# Tuning a minibinder against a DUF2703 protein

The target, a DUF2703 domain-containing protein: MKVRFFYSEDCPSHDEALERLRKVMGEEGIRDEIEVVRVDSSEDAEKLKFIGSPTLLINGRDIDPPTNPYYALTCRAYRLEDGRISPLPSETMIRKAIRKAAAEGS

The starting design, an 82-residue minibinder: DKKRFLRNIIENMFRKNGEYSEEFVDRLHELVLKIAEKYGLTYKDMAFLASQYLKAAIKNPELLEKITEEGVERLYRELFGQ

Here is the predicted structure of the unmutated complex.
């Protein structure tokens, strides 16, 4: 499966999010390499359809697809399973996306 | 040092997303620090709050012109409250 991780250096949560992604991938037995991409300009954010840091794509699909995307070099807001809003995706969100991609055939 | 780092985050985000306003950056930084002291926010919470306010302000220029403590606190409650 193709895993891409997009981030802005200005959002301090990206290191923790990448560690979390690597942890869950290891737990799910996924050995594929993560393509890590730094987004440095608003022009690049529009071109890449980047809606905030971090953005995680699995087989080209966002792990938490936006309903009203706005492309900007800002920090992303994830709505967690307990209703909290976080700059980081939960392990549950990541695992669900990985398992969905695995079930669709790799 | 984290307080200086927070201002740099706000400044860099604003510069990278459009027109720069030193007044807005200074005011947002001040208000986020004030909210952080009132509610005990971590450094990452402060950066998140500032980033979400900036995102809203990019969409609505009135927030750039009339940044208020009430407005920043309202956003805090949306992000961290139930």
């Amino acid at each position: 499966m193709k895993v891409r991780f997009f981030y802005s250096e200005d959002c301090p949560s990206h290191d923790e999010a990448l560690e979390r992604l690597r942890k869950v991938m290891g737990e799910e037995g996924i050995r594929d390499e993560i393509e890590v991409v730094r987004v440095d300009s608003s022009e690049d954010a529009e071109k890449l359809k980047f809606i905030g840091s971090p953005t995680l794509l699995i087989n080209g699909r966002d792990i938490d697809p936006p309903t009203n995307p706005y492309y900007a070099l800002t920090c992303r807001a994830y709505r967690l399973e307990d209703g909290r809003i976080s700059p980081l995706p939960s392990e549950t969100m990541i695992r669900k996306a990985i398992r969905k991609a695995a079930a669709e055939g790799s | 040092d984290k307080k200086r780092f927070l201002r740099n985050i706000i400044e860099n985000m604003f510069r990278k997303n459009g027109e720069y306003s030193e007044e807005f950056v200074d005011r947002l930084h001040e208000l986020v620090l004030k909210i952080a002291e009132k509610y005990g926010l971590t450094y990452k919470d402060m950066a998140f709050l500032a980033s979400q306010y900036l995102k809203a302000a990019i969409k609505n220029p009135e927030l750039l012109e009339k940044i208020t403590e009430e407005g920043v606190e309202r956003l805090y409650r949306e992000l961290f409250g139930q």

The site lay mostly on the target's loops. One patch combined the acidic Glu9, Asp10 and Glu16 with the nonpolar ring of Pro12. A loop from Tyr70 to Ala77 offered backbone groups for hydrogen bonding, and Ala77 joined Ile85, Ser86 and Pro87 in a largely nonpolar surface. The binder met the site mainly with helices 1 and 3, plus a little of helix 5.

Every structure and outcome here was computed, with nothing measured in a lab. Each mutant was built on the running best and compared with it.

## The Cys75 backbone and the acidic patch

The Q52I+K59Q mutant, set against the starting design, was predicted to be a far weaker binder. On binder helix 3, Gln52 had hydrogen-bonded to the backbone of target Cys75, and Lys59 had rested against target Tyr70. An isoleucine side chain cannot make that bond, and glutamine drops the lysine's charge. The mutant could not be placed reliably on the target, however, so the cause stayed unclear.

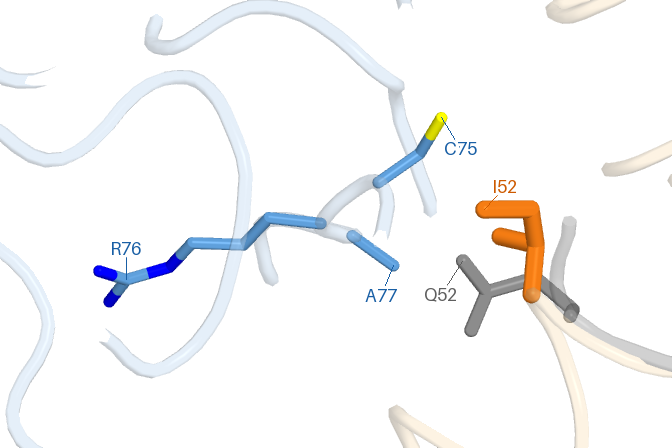
Q52I beside target Cys75, Arg76 and Ala77, with the old side chain in gray, the new one in orange and target residues in blue. Throughout, dashed lines are the polar contacts of just the one model drawn; some don't hold up in repeat predictions, and the text doesn't count them.

The predicted affinity of M13Q+L79A came out about even with the running best. On binder helix 1, Gln13 kept methionine's contact with target Asp10 and added a hydrogen bond to its backbone. On helix 5, Ala79 still touched target Ile85, as leucine had. The new bond may have offset a smaller nonpolar surface, or both changes may have mattered little. Neither was carried forward.

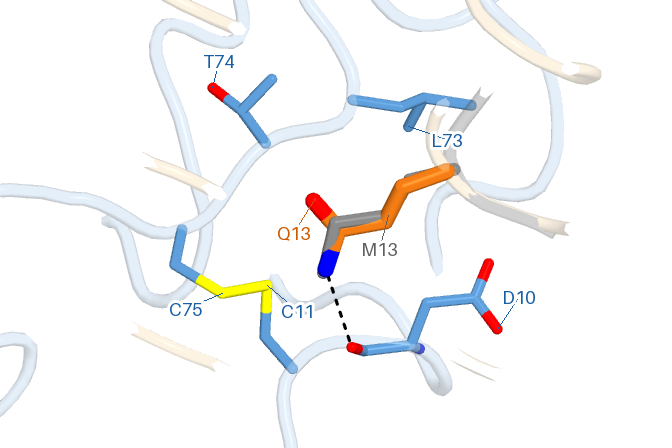
M13Q with target Asp10, Cys11 and Leu73 to Cys75.

## The surfaces around Pro12 and Ile85

The computed effect of N12D+F48Y+K59R on binding was strongly detrimental. Binder Asn12 had hydrogen-bonded to target Asp10, binder Phe48 had nestled against target Ala77, Ile85, Ser86 and Pro87, and binder Lys59 had met target Tyr70. No trustworthy complex emerged. Aspartate could repel the acidic patch, and tyrosine's hydroxyl might fit poorly on a nonpolar surface, but neither mutation was tested alone.

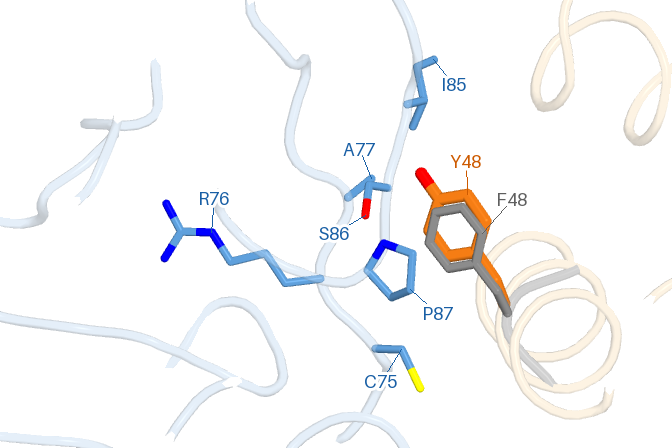
F48Y laid onto the earlier design's pose, near target Ala77, Ile85, Ser86 and Pro87.

On this prediction, A47R+L79Y would make binding weaker. On binder helix 3, Arg47 kept alanine's contact with target Pro12 and added a hydrogen bond to the backbone of target Asp10. Binder Tyr79 reached target Ala77 as well as Ile85. Elsewhere, though, binder Lys16 lost its salt bridge to target Glu9, while binder Tyr43 and Phe48 slipped off target Pro12 and Ser86, respectively. The larger side chains may have gained their contacts by unsettling existing ones.

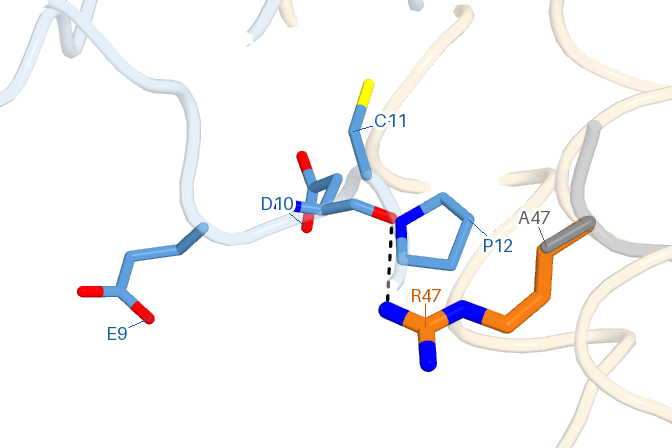
A47R with target Glu9, Asp10, Cys11 and Pro12.

Basically, F48Y+E78L+Q82Y pushed modelled binding sharply downward. Binder Glu78, on helix 5, had only grazed target Ile85, and the terminal Gln82 had no lasting partner. The mutant's position on the target was uncertain. Because binder Phe48 had been the most involved in the interface, its replacement was the likeliest suspect, though an unproven one.

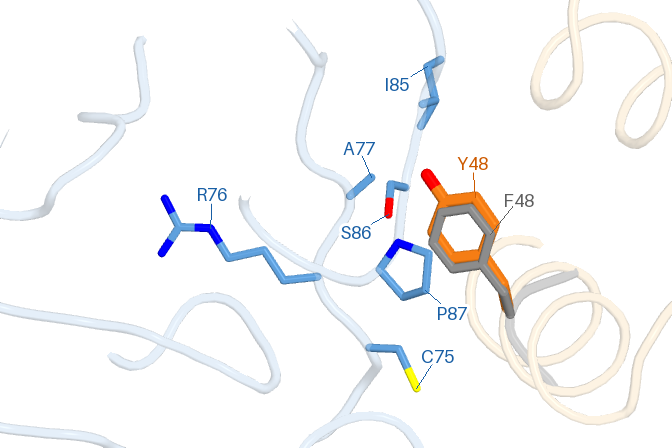
F48Y superimposed on the earlier design's pose, with target Cys75 to Ala77 and Ile85 to Pro87.

## Along the loop from Tyr70 to Arg76

The predicted binding verdict for N17S+I58Y: worsened. On binder helix 1, Asn17 had lain against target Leu73 and hydrogen-bonded to its backbone. The shorter serine did neither and merely brushed target Ser42. On helix 3, Tyr58 met target Tyr70 as isoleucine had, which made the lost hold on Leu73 the more plausible explanation.

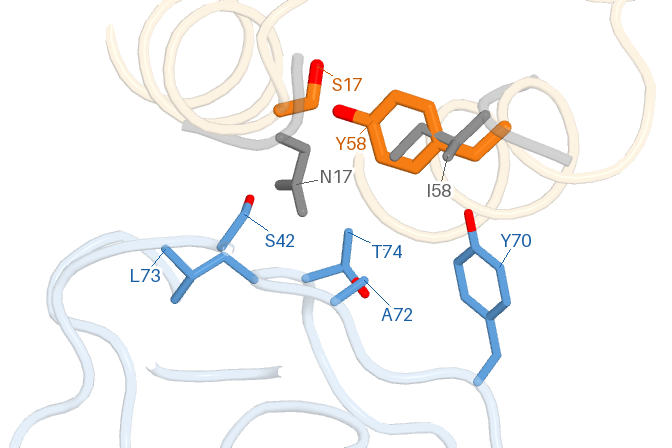
I58Y and N17S with target Ser42, Tyr70 and Ala72 to Thr74.

The N17Q+K44Y+Q52I mutant was predicted to be a weaker binder than the running best. Binder Gln17 kept the backbone hydrogen bond to target Leu73 but lost the packing. On helix 3, Tyr44 stayed against target Pro12 but gave up lysine's salt bridge to target Glu16.

Binder Ile52 traded the bond to target Cys75 for contact with target Arg76. Nearby, binder Lys55 moved its hydrogen bond from the backbone of target Cys75 to that of target Ile51 and gained contact with target Tyr70. The missing salt bridge may have hurt, but too much changed together to assign blame.

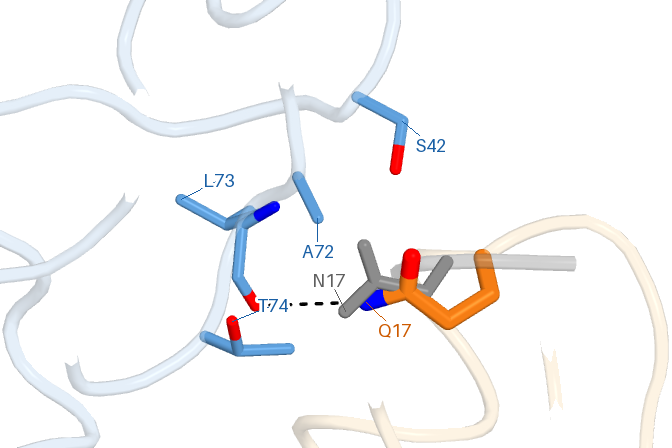
N17Q with target Ser42, Ala72, Leu73 and Thr74.

The computed affinity of M13Q+Q52I+K59Q came out ahead, and this mutant replaced the starting design as the running best. Binder Gln13 again added a bond to the backbone of target Asp10, Ile52 leaned on target Arg76, and Gln59 kept the contact with target Tyr70. Binder Lys55 exchanged its bond to target Cys75 for bonds to the backbones of target Ile51 and Tyr70. Binder Lys16 gained a backbone-to-backbone bond with target Ser42, while binder Tyr43 loosened from target Pro12.

Context evidently mattered. Adding M13Q was all that separated this mutant from the much poorer Q52I+K59Q, yet M13Q had brought no gain alongside L79A. Perhaps an extra anchor on helix 1 let helix 3 settle into its new contacts.

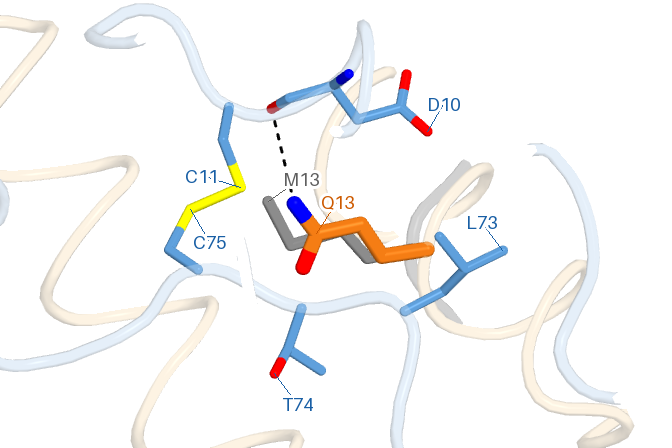
M13Q near target Asp10, Cys11, Leu73, Thr74 and Cys75.

## The binding face of helix 3

The predicted effect of A47G+F48A+L79S on binding was severely detrimental. Binder Ala47 had touched target Pro12, Phe48 had covered the surface around target Pro87, and Leu79 had met target Ile85. All three mutations removed nonpolar surface, and glycine also tends to destabilize helices. No dependable complex was obtained, but the result fit the idea that this packing helped hold the binder in place.

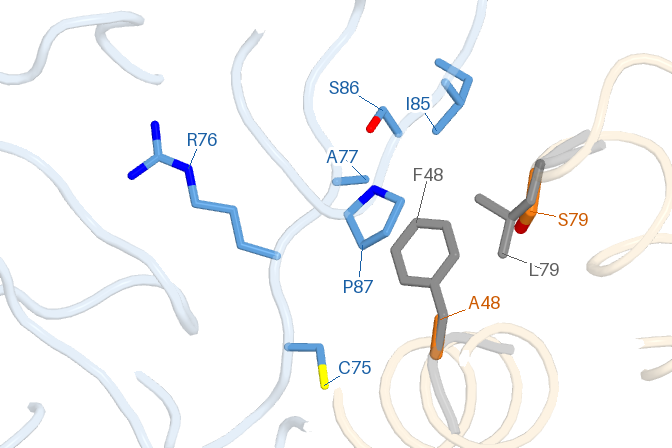
F48A and L79S laid onto the earlier design's pose, near target Ala77 and Ile85 to Pro87.

As modelled, A47K+S51A would make binding much weaker. Binder Ser51 had sat against target Cys75 and hydrogen-bonded to its backbone, and alanine lacks the hydroxyl for that job. Lysine put a long, charged side chain where the small Ala47 had met target Pro12. Either could have hurt, and the bound arrangement was too uncertain to say which.

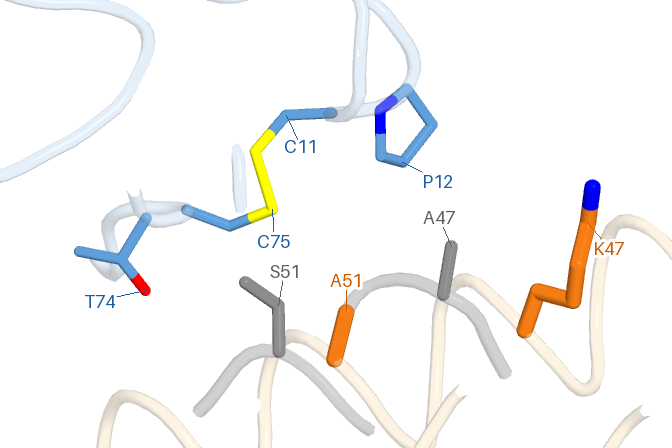
S51A and A47K with target Cys11, Pro12, Thr74 and Cys75.

In short, A47H+I52V+K55H drove predicted binding far downward. Binder Lys55 had stretched along target Tyr70, Ala72 and Thr74 while bonding to the target's backbone, a reach that histidine probably could not match. Valine shortened the side chain facing target Arg76, and His47 added bulk beside target Pro12. With no convincing placement for the mutant, all of these remained possible causes.

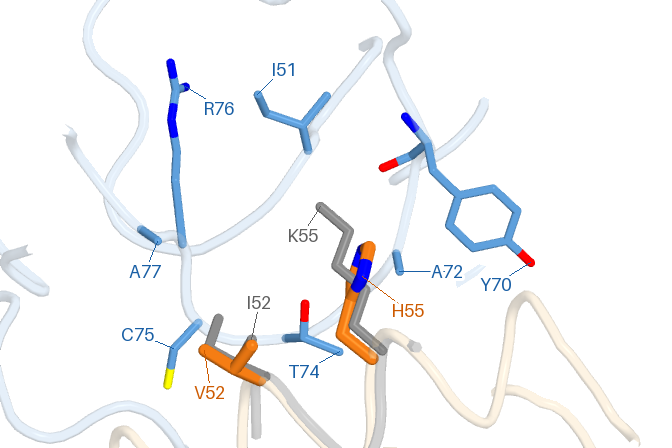
K55H and I52V overlaid on the earlier design's pose, with target Ile51, Tyr70, Thr74 and Arg76.

The computed verdict on binding for N17M+A47Y+F48Y: greatly worsened. Methionine removed the amide with which binder Asn17 had bonded to target Leu73. The tyrosines added a large ring beside target Pro12 and a hydroxyl near target Ile85, though their actual contacts could not be established. Every mutant that enlarged binder Ala47 or carried F48Y had lost ground, but always in company with other mutations.

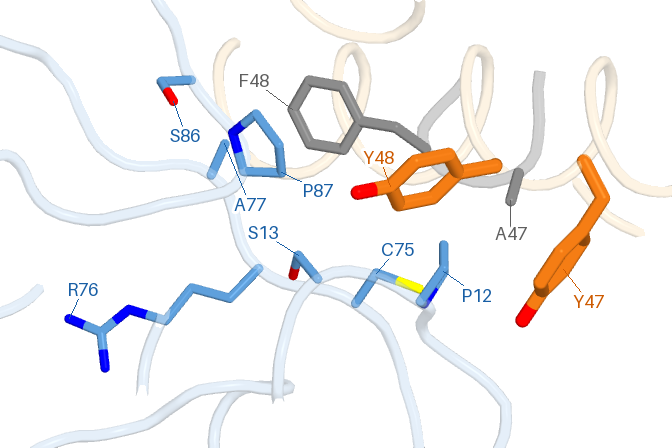
F48Y and A47Y with target Pro12, Ser13, Ala77, Ser86 and Pro87.

The Y43F+K55R mutant, set against the running best, was predicted to be a stronger binder, and both mutations were carried forward. Binder Tyr43 had been only skimming target Pro12, whereas phenylalanine settled against it. Binder Arg55 kept the backbone bonds to target Ile51 and Tyr70 and added a hydrogen bond to target Thr74, although its packing narrowed to Thr74 alone. Aromatic rings pair well with proline, and arginine can donate hydrogen bonds in several directions, so either change could have helped.

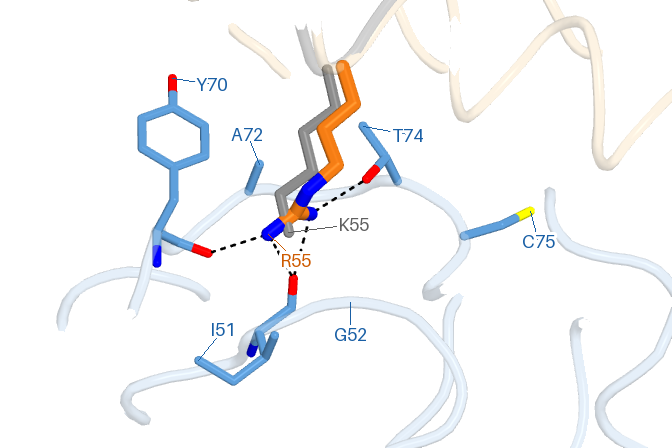
K55R with target Ile51, Gly52, Tyr70, Ala72, Thr74 and Cys75.

## Asp10, Tyr70 and the edges of the interface

The modelled affinity of Q13W+G18T+F43M came out far behind the running best. Binder Trp13 touched target Asp10, Cys11 and Cys75 but lost glutamine's hydrogen bond to the Asp10 backbone. Binder Met43 let go of target Pro12, and the backbone-to-backbone bond between binder Lys16 and target Ser42 disappeared. Thr18, in a binder loop, had no stable contact with the target, like the glycine before it, but may have strained the turn. Tryptophan's wider contact apparently could not make up for the rest.

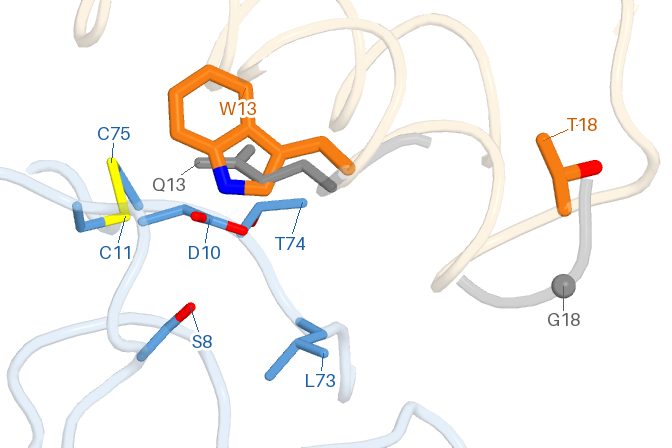
Q13W and G18T with target Asp10, Cys11 and Leu73 to Cys75.

The predicted effect of F24K+I58L on binding was favorable, making this mutant the running best. Position 24, on binder helix 2, had no persistent target contact before or after, and Leu58 lay against target Tyr70 just as isoleucine had. Binder Asn12 gained packing with target Asp10, as did binder Arg55 with target Tyr70, while binder Lys16 lost its backbone-to-backbone bond with target Ser42. A subtle shift in fit was possible, but the contacts did not clearly explain the gain.

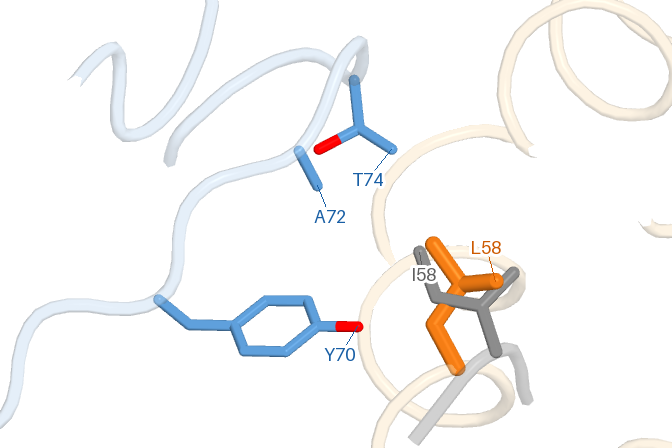
I58L with target Tyr70, Ala72 and Thr74.

On this prediction, N8R+A56H would leave binding essentially no different. Neither position 8 on binder helix 1 nor position 56 on helix 3 engaged the target consistently, with either the old or the new side chain. Extra positive charge without a partner seemed to offer little, and the running best stood.

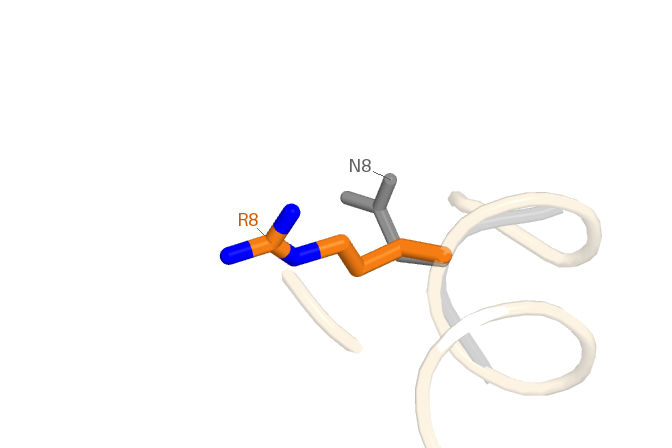
N8R, with no target residue close enough to be drawn.

Basically, E19V+R55K+G71N moved expected binding almost nowhere, and the mutations were not kept. Binder positions 19, in a loop, and 71, on helix 5, remained without lasting target contacts. Binder Lys55 held on to the bond to target Ile51 and the packing against target Tyr70 and Thr74, but lost arginine's hydrogen bonds to those two. Binder Leu54 gained contact with target Thr74. Either something compensated, or arginine's additional bonds mattered less than they appeared to.

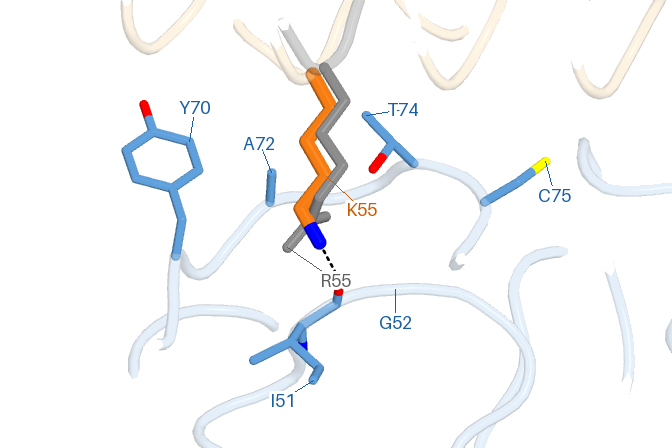
R55K with target Ile51, Gly52, Tyr70, Ala72, Thr74 and Cys75.

## The interface as a whole

The overall best design carried M13Q+F24K+Y43F+Q52I+K55R+I58L+K59Q and was predicted to bind far better than the start, with a confidently modelled interface.

Its sequence: DKKRFLRNIIENQFRKNGEYSEEKVDRLHELVLKIAEKYGLTFKDMAFLASIYLRAALQNPELLEKITEEGVERLYRELFGQ

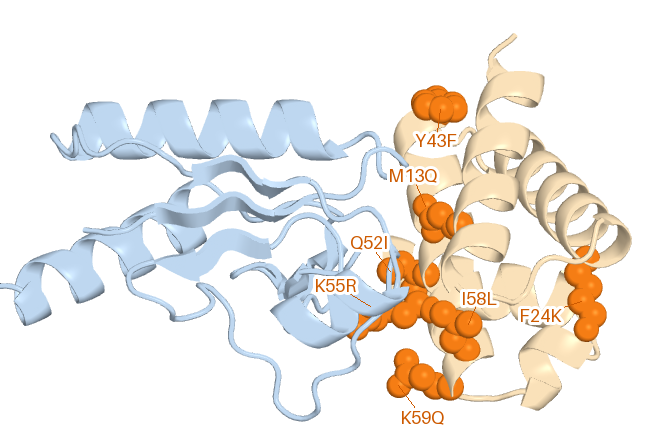
The whole final complex, with the target in pale blue, the binder in pale orange and side chains that differ from the start as orange spheres.

On binder helix 1, the predictions favored polar side chains with specific partners: Asn12 and Gln13 bonding to target Asp10, Lys16 pairing with target Glu9 and Asp10, and Asn17 holding target Leu73.

Around target Pro12, they favored an aromatic Phe43, a small Ala47 and a positive Lys44 that also reached target Glu16. Binder Phe48 covered the nonpolar surface around target Ile85, joined by Leu79, where alanine was tolerated alongside M13Q.

Along the target's Tyr70 loop, the favored binder residues were a small hydrogen-bonding Ser51, a long positive arginine or lysine at 55, and a nonpolar Leu58. The nonpolar Ile52 and neutral Gln59 paid off only together with Gln13.

The predictions argued against bulk at binder position 47, tyrosine or alanine at 48, an acidic residue facing target Asp10, and removing the polar contacts at binder positions 13, 17, 44, 51 and 55. Each warning came from mutations made in combination, so each marks a likely risk rather than an isolated cause.